The target is the UPF0102 protein SAMN02745206_00389 from Syntrophobacteraceae, or possibly one domain of it: MIKFPSGALTMAPRPLESDEDFNLPGRRGRMADDRKKTGRESEAAAEDYLRRQGLRVLDRNVRCALGELDLVAQDGQQVVFVEVRSHRSRRWGRAQESVTFAKRKKIVQLALWYLKSRSLQGVSVRFDVVVVHWNEGRPDVSWIPNAFDADGAV

The starting design is a 94-residue minibinder: MKKYKISEEALENFLEKMDEIAAKLPDVDKDDIFKALALTMDGEEGLGFMSELSYMPMFAITEDEDGNEILTVTIIDKKTGEVFTIEVPVEEVQ

A model of the two together, with the target as the first chain:
Amino acid sequence: MIKFPSGALTMAPRPLESDEDFNLPGRRGRMADDRKKTGRESEAAAEDYLRRQGLRVLDRNVRCALGELDLVAQDGQQVVFVEVRSHRSRRWGRAQESVTFAKRKKIVQLALWYLKSRSLQGVSVRFDVVVVHWNEGRPDVSWIPNAFDADGAV
Amino acid sequence: MKKYKISEEALENFLEKMDEIAAKLPDVDKDDIFKALALTMDGEEGLGFMSELSYMPMFAITEDEDGNEILTVTIIDKKTGEVFTIEVPVEEVQ
């Protein structure tokens, strides 16, 4: 959340204002706060993992009306768009490690806008998935390079 | 998303840059950008007002070489593809 000085322009409707925080109370409740904390930890674990693999992280949490790109990284000359998935239980969820077609389409659309915003048209790109499994508070990271292509095909 | 604060100096610079952008793209309005930022930080998507804008606001967190965090606000004119970017230094708030 971004805080603004007193007297600055009001960013949000009156009922949603907090103590200068963008994280609005009441919408996220206690359970929602726990899920956001786990998501932040998973994204941090994924970021650390990818850096250890030699990738340079360019941007985090790219957001617009189309959705969110979790991480944007560079692997040599290739720009890598990374979707981070996480699990805290040992559910049977191998299908839950995949990104739905609708989500893949949104990621590709957002990636095109991102590339335009950075004047990176014509660069080689790929779409990766990183799965973070939390085992007893420790992250087990699975990296799936080239998880889908620009048409959203796996 | 983490909570961030912005200094008065950074806010003044942001507003000055917004005025420069609005001079070139009259549809750009700082109140709409603040609203878009607040709504995207809450994780609400598909809000009709943002889809109806003549431009695409995009927000990202960048980390410089020293570990300082920057909120990058990007405005892309949907008609021309022209891009405007404002970098806003931010500090995480726990």

Nothing here has been made or tested; all structures and binding effects are predicted.

The site combines a largely strand-like stretch of the target, L58 to L66, with a helical patch bearing W113, Y114, K116, S117 and R118. The binder's first strand forms backbone hydrogen bonds with target R60 and R63, while binder M56, M58 and I76 gather around target W113. Each mutant of the binder is built from, and compared with, the reference: the best design so far.

F59I changes a first-strand residue whose backbone pairs with that of target R63. The mutant scores far below the starting design and has no reliable pose. Isoleucine can form the same backbone bond, so the contacts leave the drop unexplained.

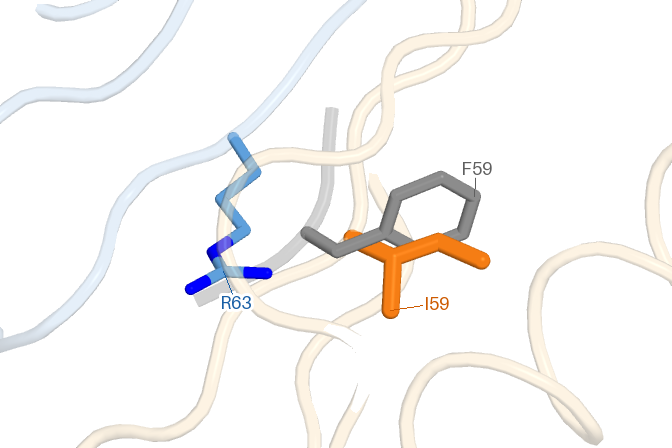
F59I is laid onto the earlier pose beside target R63, with the old side chain gray, the new one orange and the target residue blue. These views use one predicted model apiece and draw its polar contacts as dashes; the text goes by what most predictions agree on, which may be fewer bonds.

D31E, F59I and T62N come together. Binder D31, in the second helix, has no steady contact, while in the first strand F59 pairs with target R63 and T62 hydrogen-bonds to target D59. The combination is predicted to be highly advantageous and becomes the reference. In a shifted pose, E31 grazes target I2, I59 keeps the backbone bond, and N62 both bonds to and rests against target D59. Binder L47 also reaches target R63 and C64. No single mutation can take the credit, but the effect of F59I evidently depends on its context.

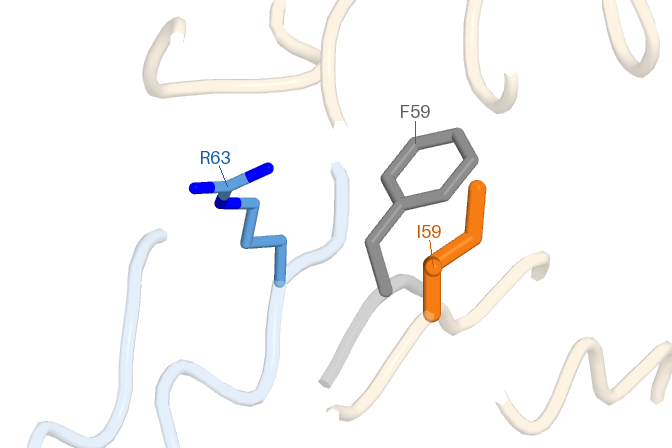
F59I is shown with target R63.

K78S shortens a binder loop residue that lies against target W113. This is predicted to be very damaging, and the binder can no longer be placed with confidence. Lysine's long hydrocarbon stem can cover an aromatic ring, which serine is probably too short to do.

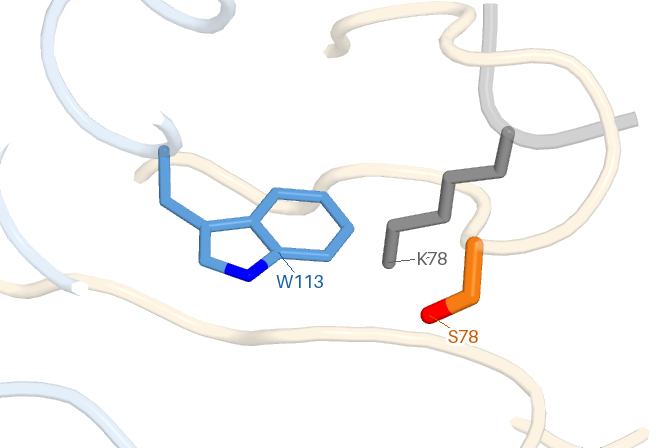
K78S is shown with target W113.

I59D puts a charge on the residue that pairs with the backbone of target R63. The mutant underperforms badly in silico, with no trustworthy pose. Aspartate favors strands much less than isoleucine or phenylalanine does, so it may unsettle the pairing.

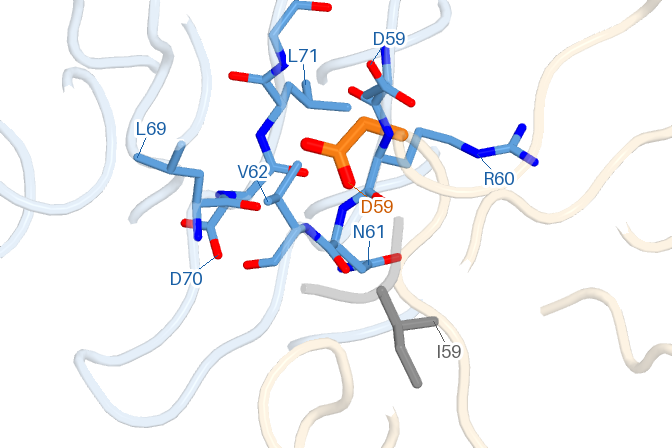
I59D is laid onto the earlier pose near target D59, R60, N61 and V62.

E45R reverses the charge of a binder loop residue that sits near target E68 in the reference. The result is expected to be a much weaker binder, and its pose is uncertain. Removing a like-charge pair would not explain that. However, E45 forms a salt bridge with target K106 in the starting design, an option arginine would presumably remove.

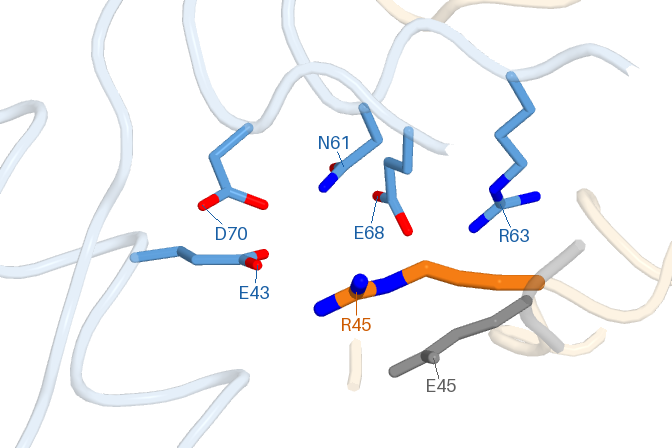
E45R is laid onto the earlier pose near target R63, E68 and D70.

T40V, in the second helix, replaces a threonine that hydrogen-bonds to target R63. It scores far below the reference and yields no dependable complex. Valine has nearly the same shape but lacks the hydroxyl, which suggests that polarity matters here.

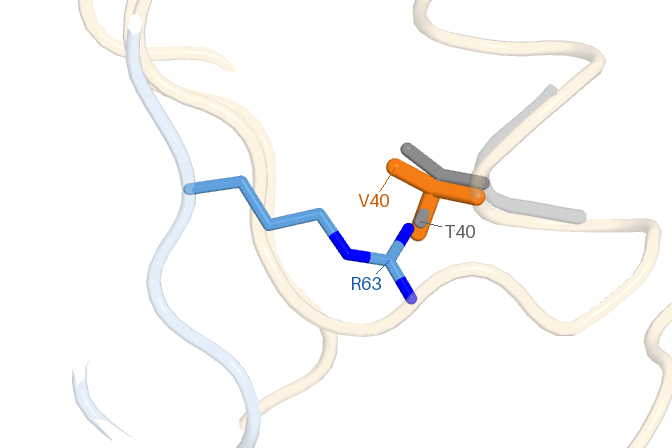
T40V is laid onto the earlier pose beside target R63.

L47I, I61L and E69N alter three contacts at once. Binder L47, in the third helix, leans on target R63 and C64; I61 pairs with the backbone of target R60 and touches target N61; and E69, in the second strand, forms a salt bridge with that same arginine. The set is predicted to be severely damaging. No clear pose emerges, and the effects of altered branching and lost charge cannot be separated.

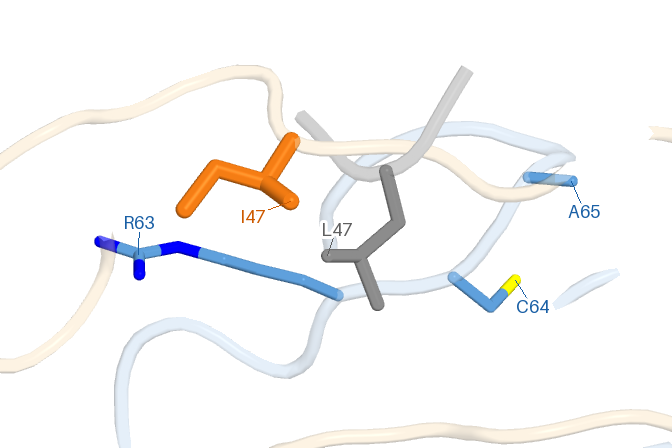
L47I is laid onto the earlier pose beside target R63, C64 and A65.

E31R reverses a second-helix charge that only brushes target I2. The mutant outperforms the reference in silico and replaces it. R31 has no steady partner, but the pose shifts: binder M41 gains a backbone hydrogen bond to target R63, M50 meets target A65, and M58 meets target C64, while binder L47 loses its packing. The benefit is probably indirect.

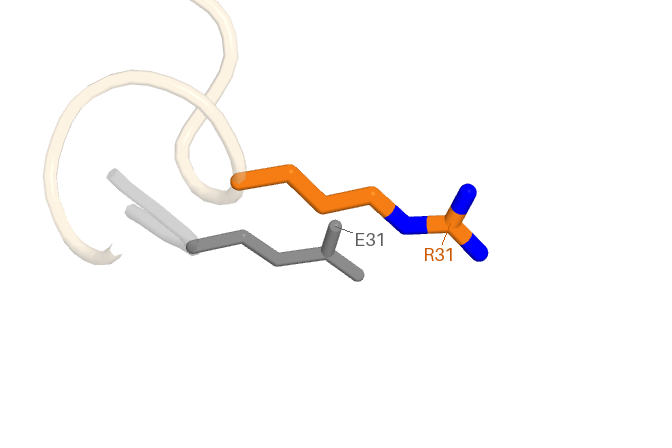
E31R is shown with the old binder laid onto the new pose and no target residue close enough to draw.

I61W enlarges the first-strand residue that pairs with and rests on target R60. Predicted binding is much weaker, and no convincing pose remains. The rigid indole may be too bulky to let the two backbones meet.

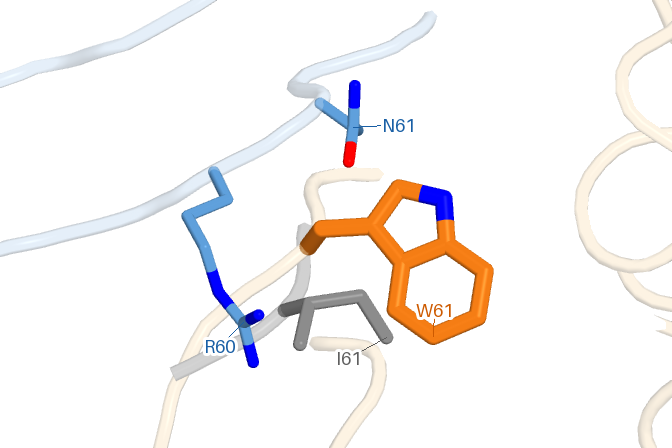
I61W is laid onto the earlier pose beside target R60 and N61.

N62L makes a hydrophobic residue of the asparagine that hydrogen-bonds to target D59. It scores far below the reference. The binder adopts a different pose, with L62 against target F101, R104, K105, V108 and A150. Unlike threonine or asparagine, leucine has no side-chain donor for the aspartate, so an anchor is probably lost.

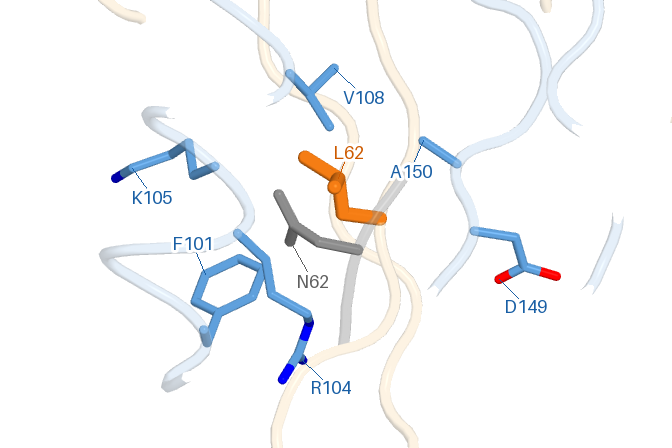
N62L is shown near target F101, R104, K105 and V108, with the old binder laid onto the new pose.

T40V, G43S and N62D are combined. Binder T40 now nestles against target R63 and C64, loop residue G43 skims target R63, and N62 bonds to target D59. This mutant underperforms heavily in silico and cannot be placed reliably. An aspartate at binder position 62 could repel target D59, but T40V alone is already damaging in an earlier prediction, so the blame is uncertain.

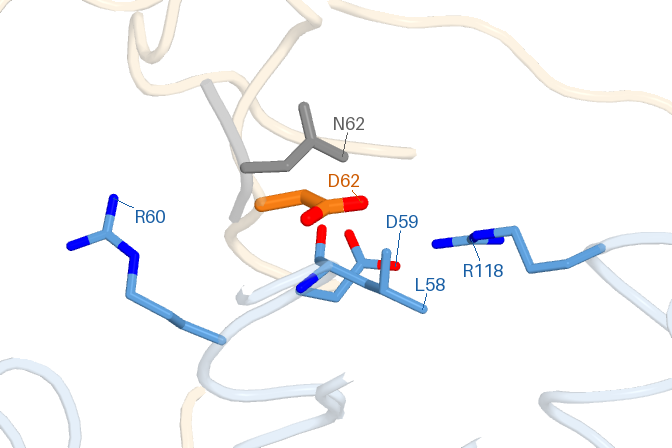
N62D is laid onto the earlier pose near target L58, D59, R60 and R118.

D42W swaps a second-helix aspartate, in marginal contact with target R63, for a large aromatic. The change is predicted to be very damaging. The pose shifts and W42 finds no steady partner. Losing negative charge near an arginine may contribute, though so faint a contact explains little.

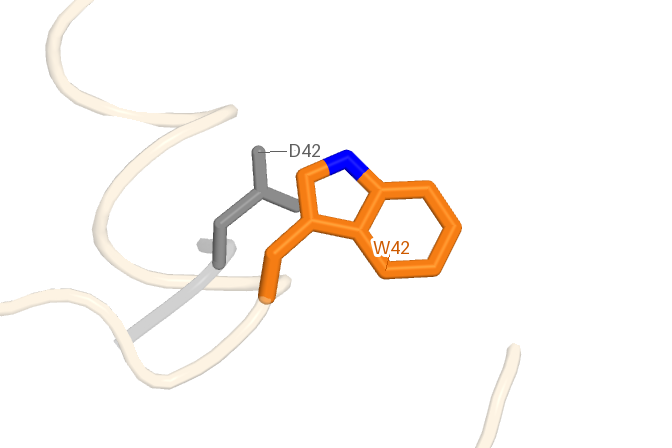
D42W is shown with the old binder laid onto the new pose and no target residue within drawing range.

I61E places an acid where isoleucine pairs with and lies against target R60. The mutant is expected to be a much stronger binder and becomes the reference. E61 keeps both contacts and adds packing and a hydrogen bond with target N61. As the pose shifts, binder N62 gains a bond to the backbone of target L58, although binder E69 loses its salt bridge to target R60. Glutamate plausibly fits because it is slimmer than tryptophan and has a polar tip that isoleucine and leucine lack.

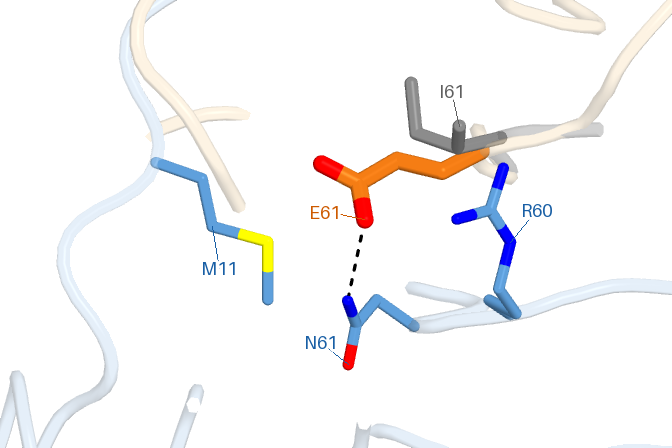
I61E is shown with target M11, R60 and N61, with the old binder laid onto the new pose.

T72E adds an acid to the second strand, where threonine just reaches target D59 and R118. It scores below the reference. In a shifted pose, E72 forms a salt bridge with target R118 but also approaches target D59. Repulsion between the acids may outweigh the new bridge.

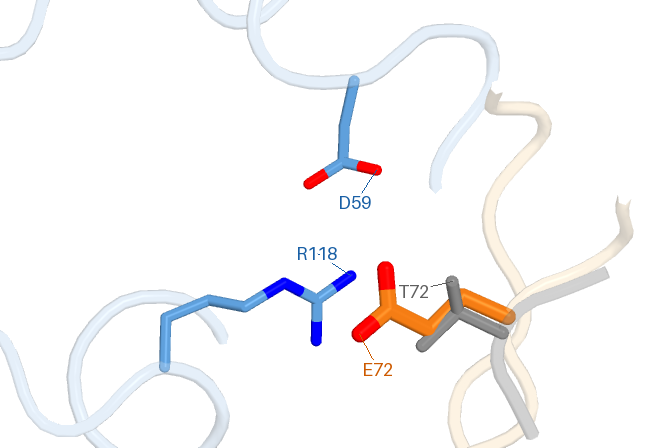
T72E is shown with target D59 and R118.

M1I, L11M and M41W are tried together. Binder M1 touches target N61 and R63, L11 in the first helix has no steady contact, and M41 makes a backbone hydrogen bond to target R63. The trio is predicted to be tolerated, scoring about level with the reference, which stays. I1 only grazes target D33, M11 has no steady partner, and W41 keeps the bond while adding packing on target R63. Gains and losses may cancel.

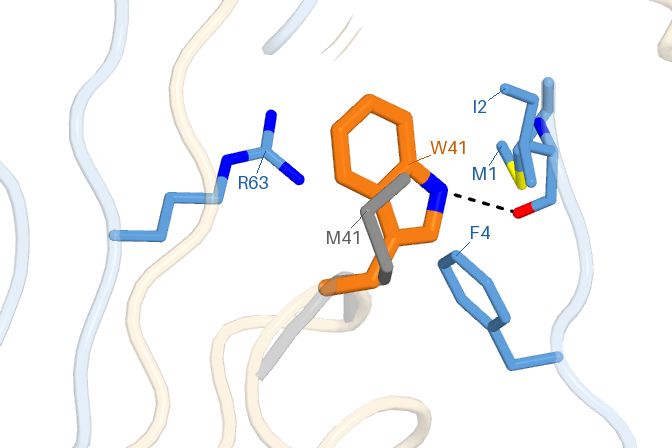
M41W is shown with target M1, I2, F4 and R63, with the old binder laid onto the new pose.

F34I trims a second-helix residue that has no steady target contact in the reference. Predicted binding is essentially unchanged, and the mutation is not kept. The pose shifts and I34 meets target F4, a contact that seems to bring little net benefit.

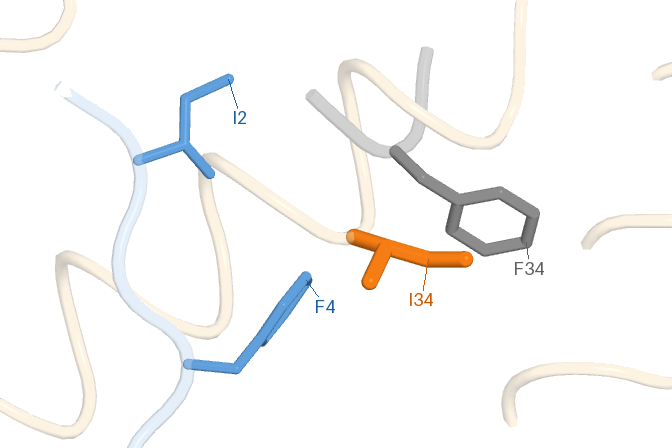
F34I is shown with target I2 and F4.

M50R puts a charge on a third-helix residue that covers target A65. The mutant falls far below the reference in silico. R50 makes no steady contact, and in the shifted pose binder M1 leaves target N61 and binder T40 leaves target R63. A small nonpolar patch flanked by a target arginine likely suits methionine better than another positive charge.

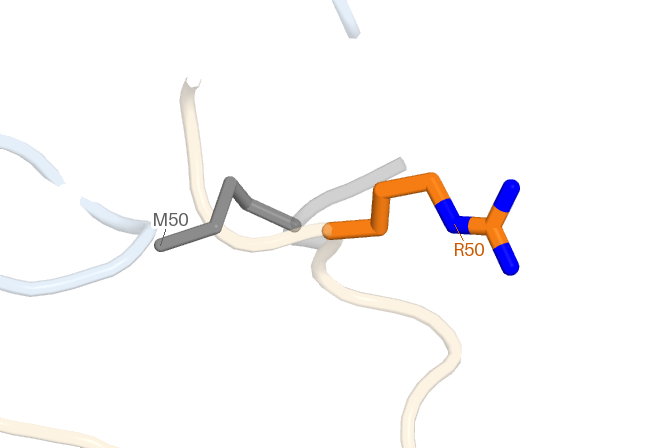
M50R is shown with the old binder laid onto the new pose and no target residue near enough to draw.

The best design overall is the I61E mutant, which carries D31R, F59I, I61E and T62N relative to the start, scores far above it and has a confidently predicted interface: MKKYKISEEALENFLEKMDEIAAKLPDVDKRDIFKALALTMDGEEGLGFMSELSYMPMIAENEDEDGNEILTVTIIDKKTGEVFTIEVPVEEVQ

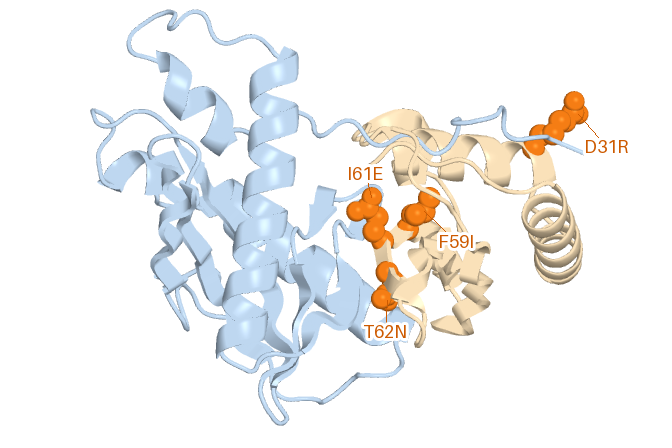
The final complex is shown with the target pale blue, the binder pale orange and the side chains that differ from the start as orange spheres.

The predictions favor a binder strand paired with target R60 and R63, with a strand-forming residue at binder position 59. One end of this strand is hydrophobic: M56 and M58 cover target C64 and W113, and binder I76 and K78 help enclose the tryptophan. Of these four, only K78 is probed by mutation. The other end is polar, with E61 bonding to target N61, N62 to target L58 and D59, and E63 to target R60.

Around that strand, the predictions favor keeping binder T40, the acids D42 and E45, nonpolar M50 and, probably for indirect reasons, R31. They disfavor aspartate at 59, a bulky ring at 61, a side chain at 62 that cannot donate a hydrogen bond, serine at 78, and an acid at 72 next to target D59.